# Designing a minibinder for a resolvase-like protein

The target is a resolvase-like protein from Anaeromyxobacter dehalogenans.

Target sequence: MKRTYDARMASRPEAACYLRVSSIDGRQTVENQRADVARLAEARGFAPVFYEEQGSAKKKRPVLDRLMEDARTGRVRAVVVVALDRLDRDMRECINRIAKLDGYGCRVLSVRESWVEDAGQTRGLLVGIFGWMAEMERANLIARTKAGLARARREGKQLGRPRALLPVEVKKLRALIAGGMSQRKAAEVVGCKESTARLALKRGAA

Starting binder: RSKETEILIIIIKPLKKFLKRQRRRYRKRKRKGKVTREETIFYIITTTIATILLKIVTLLLLTTIIRERLR

In silico complex, binder last:
Amino acid sequence: MKRTYDARMASRPEAACYLRVSSIDGRQTVENQRADVARLAEARGFAPVFYEEQGSAKKKRPVLDRLMEDARTGRVRAVVVVALDRLDRDMRECINRIAKLDGYGCRVLSVRESWVEDAGQTRGLLVGIFGWMAEMERANLIARTKAGLARARREGKQLGRPRALLPVEVKKLRALIAGGMSQRKAAEVVGCKESTARLALKRGAA
Amino acid sequence: RSKETEILIIIIKPLKKFLKRQRRRYRKRKRKGKVTREETIFYIITTTIATILLKIVTLLLLTTIIRERLR
């Protein structure tokens, strides 16, 4: 019994405990958050594995990106955070990430928002409605981008002008890529060569 | 406050904002004379669905609150 129990605990599925650390946070505060997420993971039968992101003035989050990939490949079976705002400040984007993790078969747990782990129908309604709204916004953006670019090209062709990306086209290109579209596909939607898109993105605004 | 009530409250404001955004966007394009038939159909369907969803979520919230208070 004792050895069988130990072997069962050693094989528990792993939960990614995601923390954002900054130099402003005190060491005690960071350790308390670490303990809280680990405690929640263990209470739900997971072995905690820590994913710690350094605070930054920039929006890039490479540790979160790796966490999402580990969830997609099945290396972790749950994600644990102190609060949902660790995943994204925008609630729509938080729900999108939760929906992606749900699709990977990866549970989401939050110390502050206990409703997140509820597998009830009301949570499914939230995810469905937010997902539907996001999809409608994406469809609208793509349609408006194509219509606006078609008009600009007719004006450019009429004047015999070489085709260059307008500021509005660069903005739309960036928005499409931020929404998860590849550079190749985003260039296709905008109607430019991939090389033209790559050059425009090099000079992208912050 | 129950988890169901909290979730329903979380849905309402973004859904109202989404509906307002769709209306504002459509009216702006209509004034410019740039609205296609497909855009009008998309707008009608999208705003109709959003309005129905908002009514359903609001009703669910009210019935959940009433049910919790009568216990």

All structures and binding effects here are computed, not measured, and may be mistaken.

## Helix 2 and the N-terminus

Problem: What does F42→L, in binder helix 2, do?

Solution: The design is predicted to bind better and becomes the current lead. Phenylalanine lay against target M136, whereas leucine meets A139 and N140, and binder R25 gains a hydrogen bond to N140. The smaller hydrophobic side chain may fit this target helix more closely.

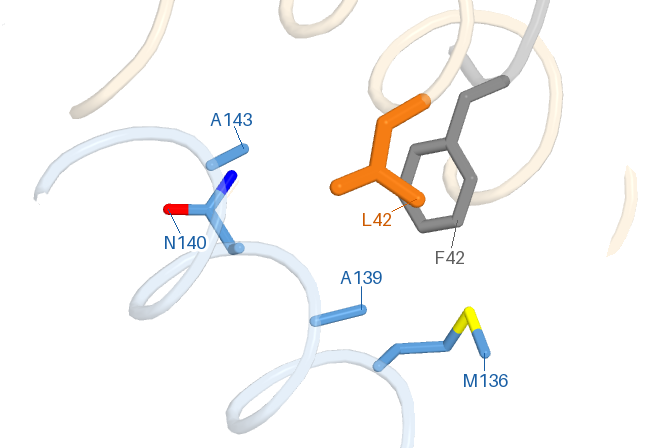
F42→L near target M136, A139, N140 and A143, with the old side chain gray, the new orange and target residues blue. In every panel, a dashed line is a polar contact in that particular model; the discussion ignores those that don't recur across predictions.

Problem: Does R1→M, at the binder's N-terminus, matter?

Solution: Computed binding holds level, so the current lead stays. Neither residue makes lasting contact with the target.

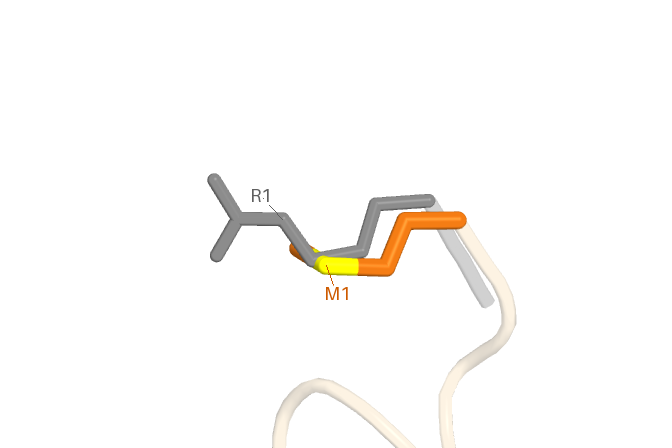
R1→M, with no target residue close enough to draw.

Problem: How does L42→K fare in helix 2?

Solution: Computed binding goes down sharply, and leucine stays. Lysine gives up target A139 and N140, while binder R25 loses its hydrogen bond to N140. A charged group is probably costly to bury here.

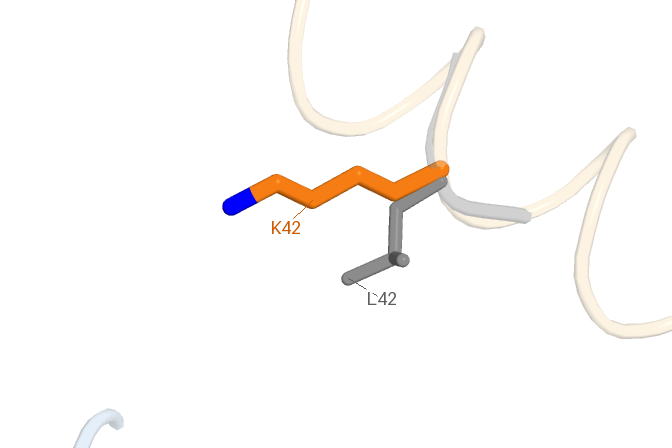
L42→K, with the old binder laid onto the new pose and no target residue close enough to draw.

## The loop and nearby helical positions

Problem: What follows from K34→I, in the loop between the binder's helices?

Solution: Predicted binding is much the same, and the substitution is dropped. Isoleucine still rests against target R151, though lysine's backbone hydrogen bond to it disappears.

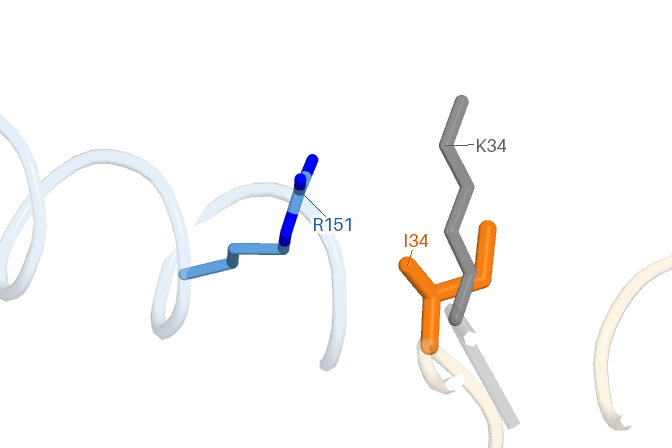
K34→I beside target R151.

Problem: What about K3→Q, early in binder helix 1?

Solution: The calculation shows no clear preference, so lysine remains. Glutamine keeps target W115 but loses S114, D118 and a salt bridge to E117, suggesting that the charge is dispensable.

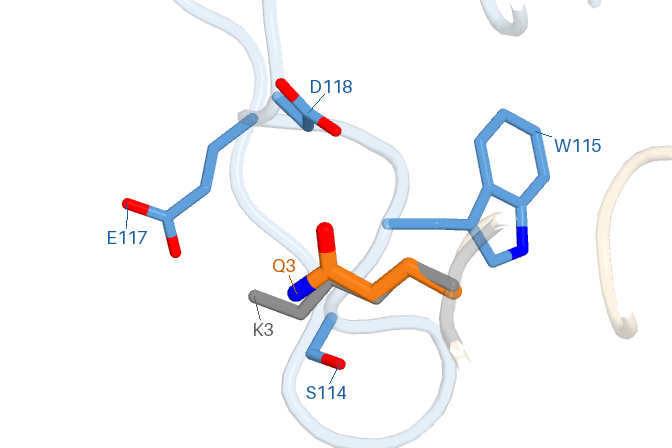
K3→Q near target S114, W115, E117 and D118.

Problem: How does the binder take E38→V, in helix 2?

Solution: Computed binding hardly moves, and the current lead stands. Glutamate leans on target A143, which valine only grazes, so this contact seems to contribute little.

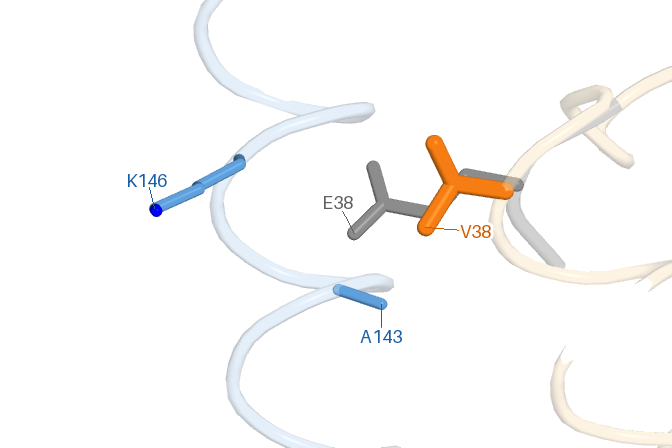
E38→V near target A143 and K146.

Problem: What happens with K34→Y in the binder's loop?

Solution: The design is predicted to bind about as well and is set aside. Like lysine, tyrosine touches and hydrogen-bonds to target R151. Charged, aliphatic and aromatic residues all appear acceptable here.

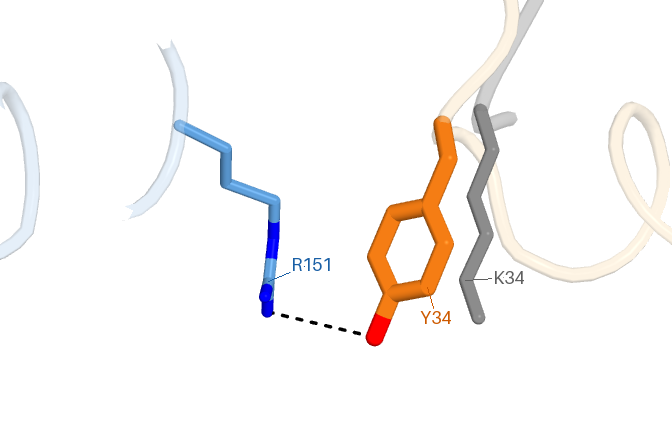
K34→Y beside target R151.

## Along helix 1

Problem: What does adding a hydroxyl through F18→Y do to the binder?

Solution: The design is predicted to bind worse, so phenylalanine stays. Its ring spans target W132, M133, M136 and E137, while tyrosine keeps only the first two. Binder R25 also loses its hydrogen bond to N140. The hydroxyl may push the ring out of a largely nonpolar site.

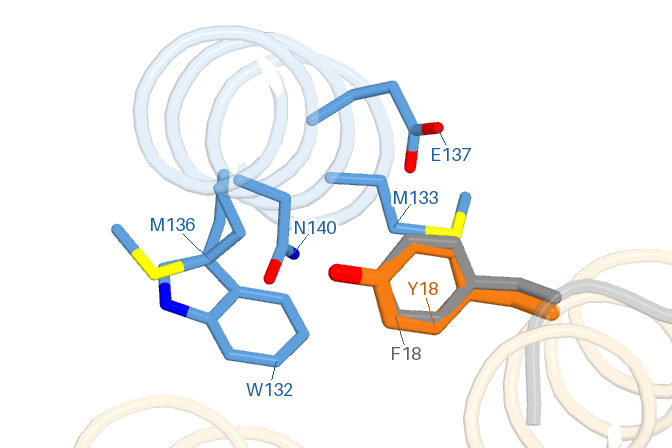
F18→Y among target W132, M133, M136, E137 and N140.

Problem: How does I11→N affect the binder?

Solution: It is strongly disfavored by the calculation and is discarded. Isoleucine nestles against target L125, L126 and I129, whereas the asparagine design cannot be placed reliably on the target. A polar amide presumably makes a poor partner for these hydrocarbon side chains.

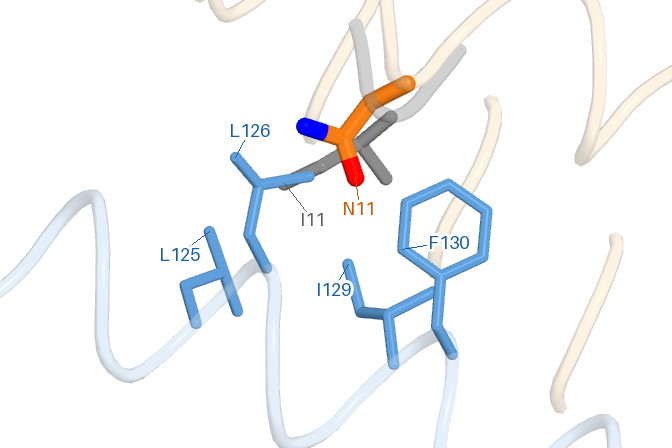
I11→N with target L125, L126, I129 and F130.

Problem: Does removing a binder charge with E6→Q make a difference?

Solution: Computed binding is essentially unchanged, and glutamate is retained. Both residues lie against target W115, a contact that apparently needs no charge.

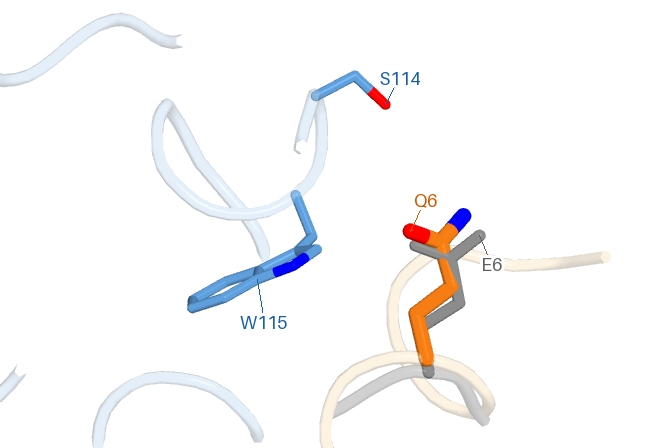
E6→Q near target S114 and W115.

## Across both helices

Problem: What do K3→R and L42→I do together in the binder?

Solution: The pair leaves predicted binding about level, and neither is adopted. Arginine keeps target S114 and W115 but loses E117 and D118, while isoleucine keeps A139 but loses N140. Both conservative substitutions seem tolerated, though opposing effects could cancel.

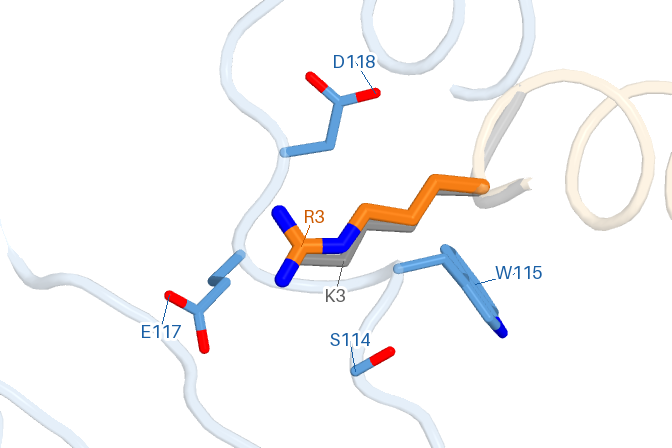
K3→R near target S114, W115, E117 and D118.

Problem: What comes of P14→E, midway along binder helix 1?

Solution: Computed binding goes up, and this design becomes the current lead. Proline touched target F130, and glutamate reaches M91 as well. The longer reach may help, as may restoring the backbone hydrogen bond that proline denies a helix.

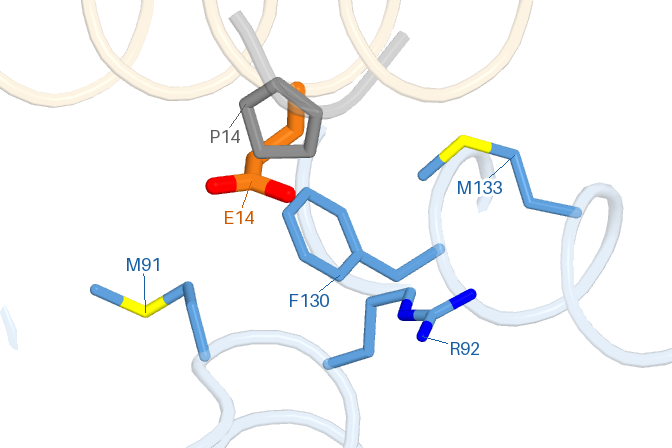
P14→E near target M91, R92, F130 and M133.

Problem: How does the binder fare with E4→D in helix 1 and L53→I in helix 2?

Solution: The pair is favored by the calculation, and both enter the current lead. Aspartate keeps the contact with target T122 and adds a hydrogen bond to it, despite sitting near the like-charged D118. Isoleucine touches target I129 in addition to W132. Either gain could matter, and this step cannot separate them.

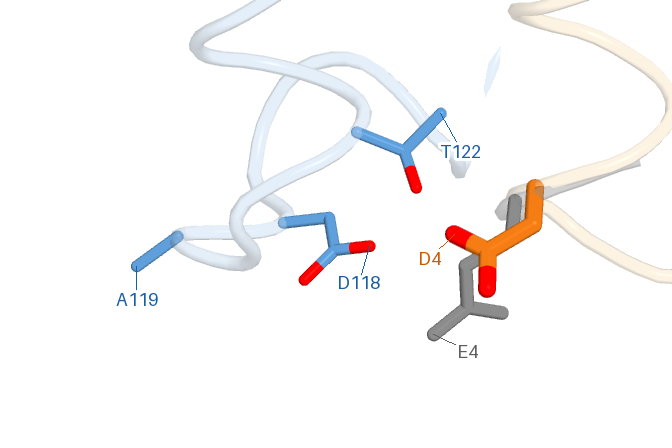
E4→D near target D118, A119 and T122.

Problem: What does the substitution K3→Y do in binder helix 1?

Solution: The design is predicted to bind far worse, so lysine stays. Tyrosine loses target S114, W115 and D118 and finds no stable replacement. Lysine, glutamine and arginine all reach W115, so a flexible side chain may suit this spot better than a bulky ring.

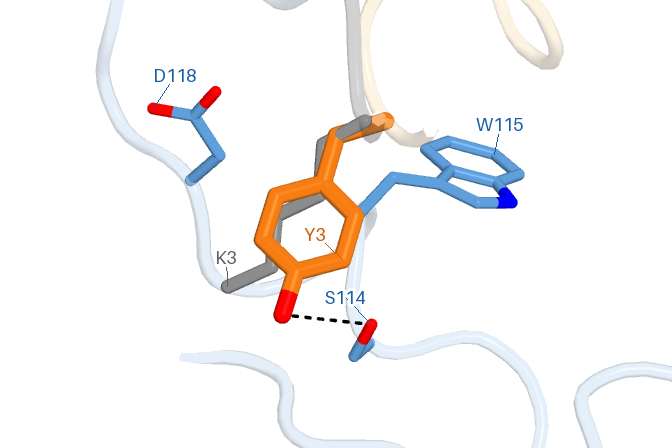
K3→Y near target S114, W115 and D118.

Problem: What is the effect of E6→Y in binder helix 1 with E39→R in helix 2?

Solution: Computed binding goes down, and both are dropped. Tyrosine still touches target W115. Arginine loses target A143 but stays against R144, where positive charges might repel. Binder R25 also loses its hydrogen bond to N140. Neither substitution can be blamed alone.

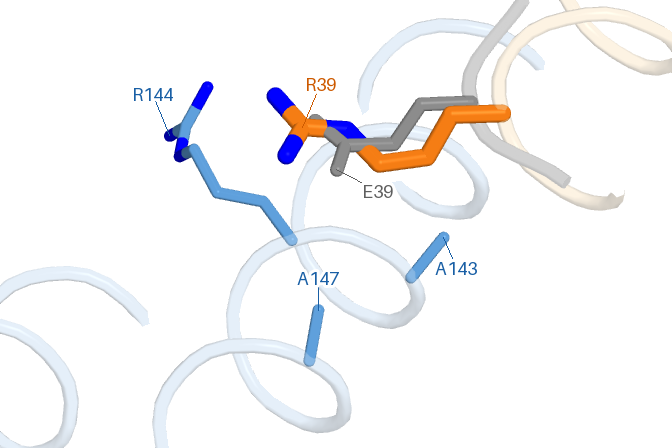
E39→R near target A143, R144 and A147.

## Helix 1 and the loop

Problem: How does E14→I play out in binder helix 1?

Solution: The substitution is disfavored by the calculation, and glutamate remains. Isoleucine keeps target F130, gains M133 and removes a like-charge pairing with D90, yet both it and binder I10 lose M91. Proline also missed M91, so reaching that residue may count for more than being hydrophobic.

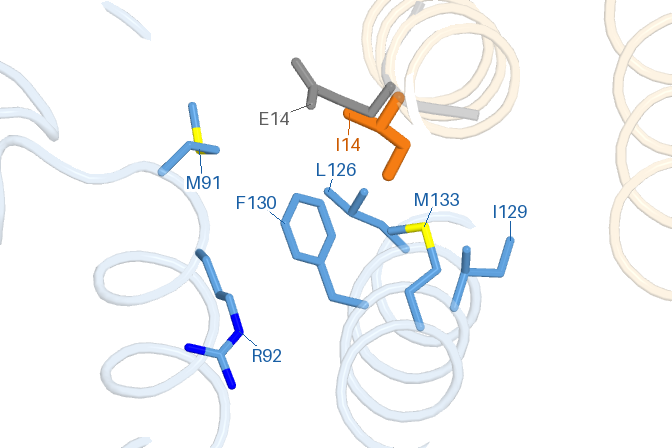
E14→I near target M91, R92, L126, I129, F130 and M133.

Problem: What does T36→M do in the binder's loop?

Solution: Predicted binding stays about the same, as does the current lead. Both residues rest on target A147, and methionine's extra length finds no new partner.

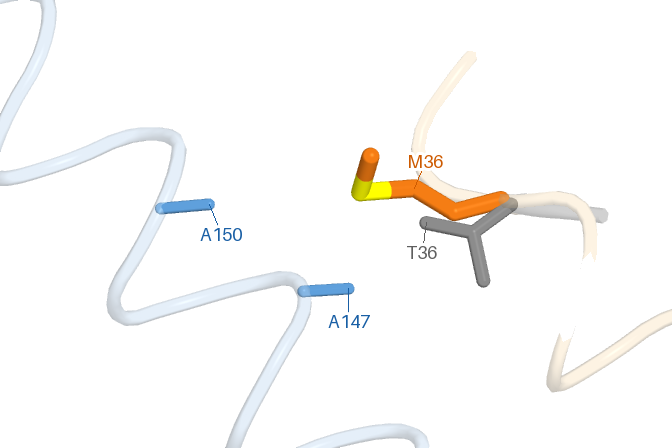
T36→M near target A147 and A150.

## What this target wants

The best design carries E4→D, P14→E, F42→L and L53→I, and is predicted to bind far better than the starting binder.

Final binder: RSKDTEILIIIIKELKKFLKRQRRRYRKRKRKGKVTREETILYIITTTIATIILKIVTLLLLTTIIRERLR

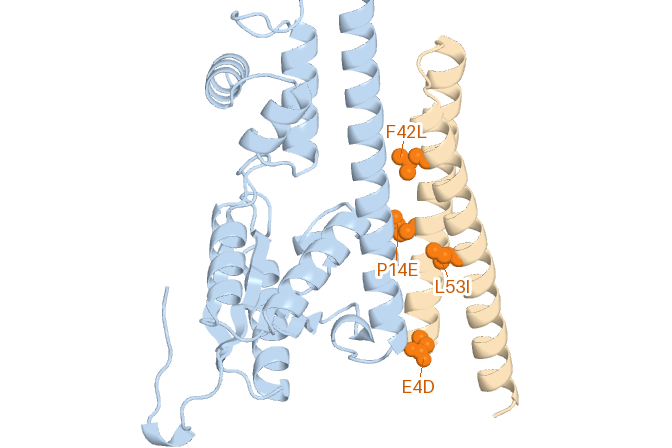
The whole final complex, with the target pale blue, the binder pale orange and side chains that differ from the start as orange spheres.

The predictions favor a hydrophobic core. Binder I11 covers target L125, L126 and I129, F18 sits on W132 and M133, and a medium aliphatic residue at position 42 meets A139. Binder I7, L15, I49 and A50 extend this surface but were never varied.

Around the core, the calculation prefers a flexible side chain at binder position 3 that reaches target W115, and glutamate at 14, reaching M91 and F130. Binder D4 and I53 are favored as a pair. In the model, binder R21 and R25 form salt bridges with target E137, though neither was varied. Binder positions 1, 34, 36 and 38 tolerate the substitutions tried, and position 6 accepts glutamine.

The predictions argue against adding polarity to the core, as with asparagine at binder position 11, tyrosine at 18 or lysine at 42. They also disfavor tyrosine at 3, proline or isoleucine at 14, and the combination of tyrosine at 6 with arginine at 39.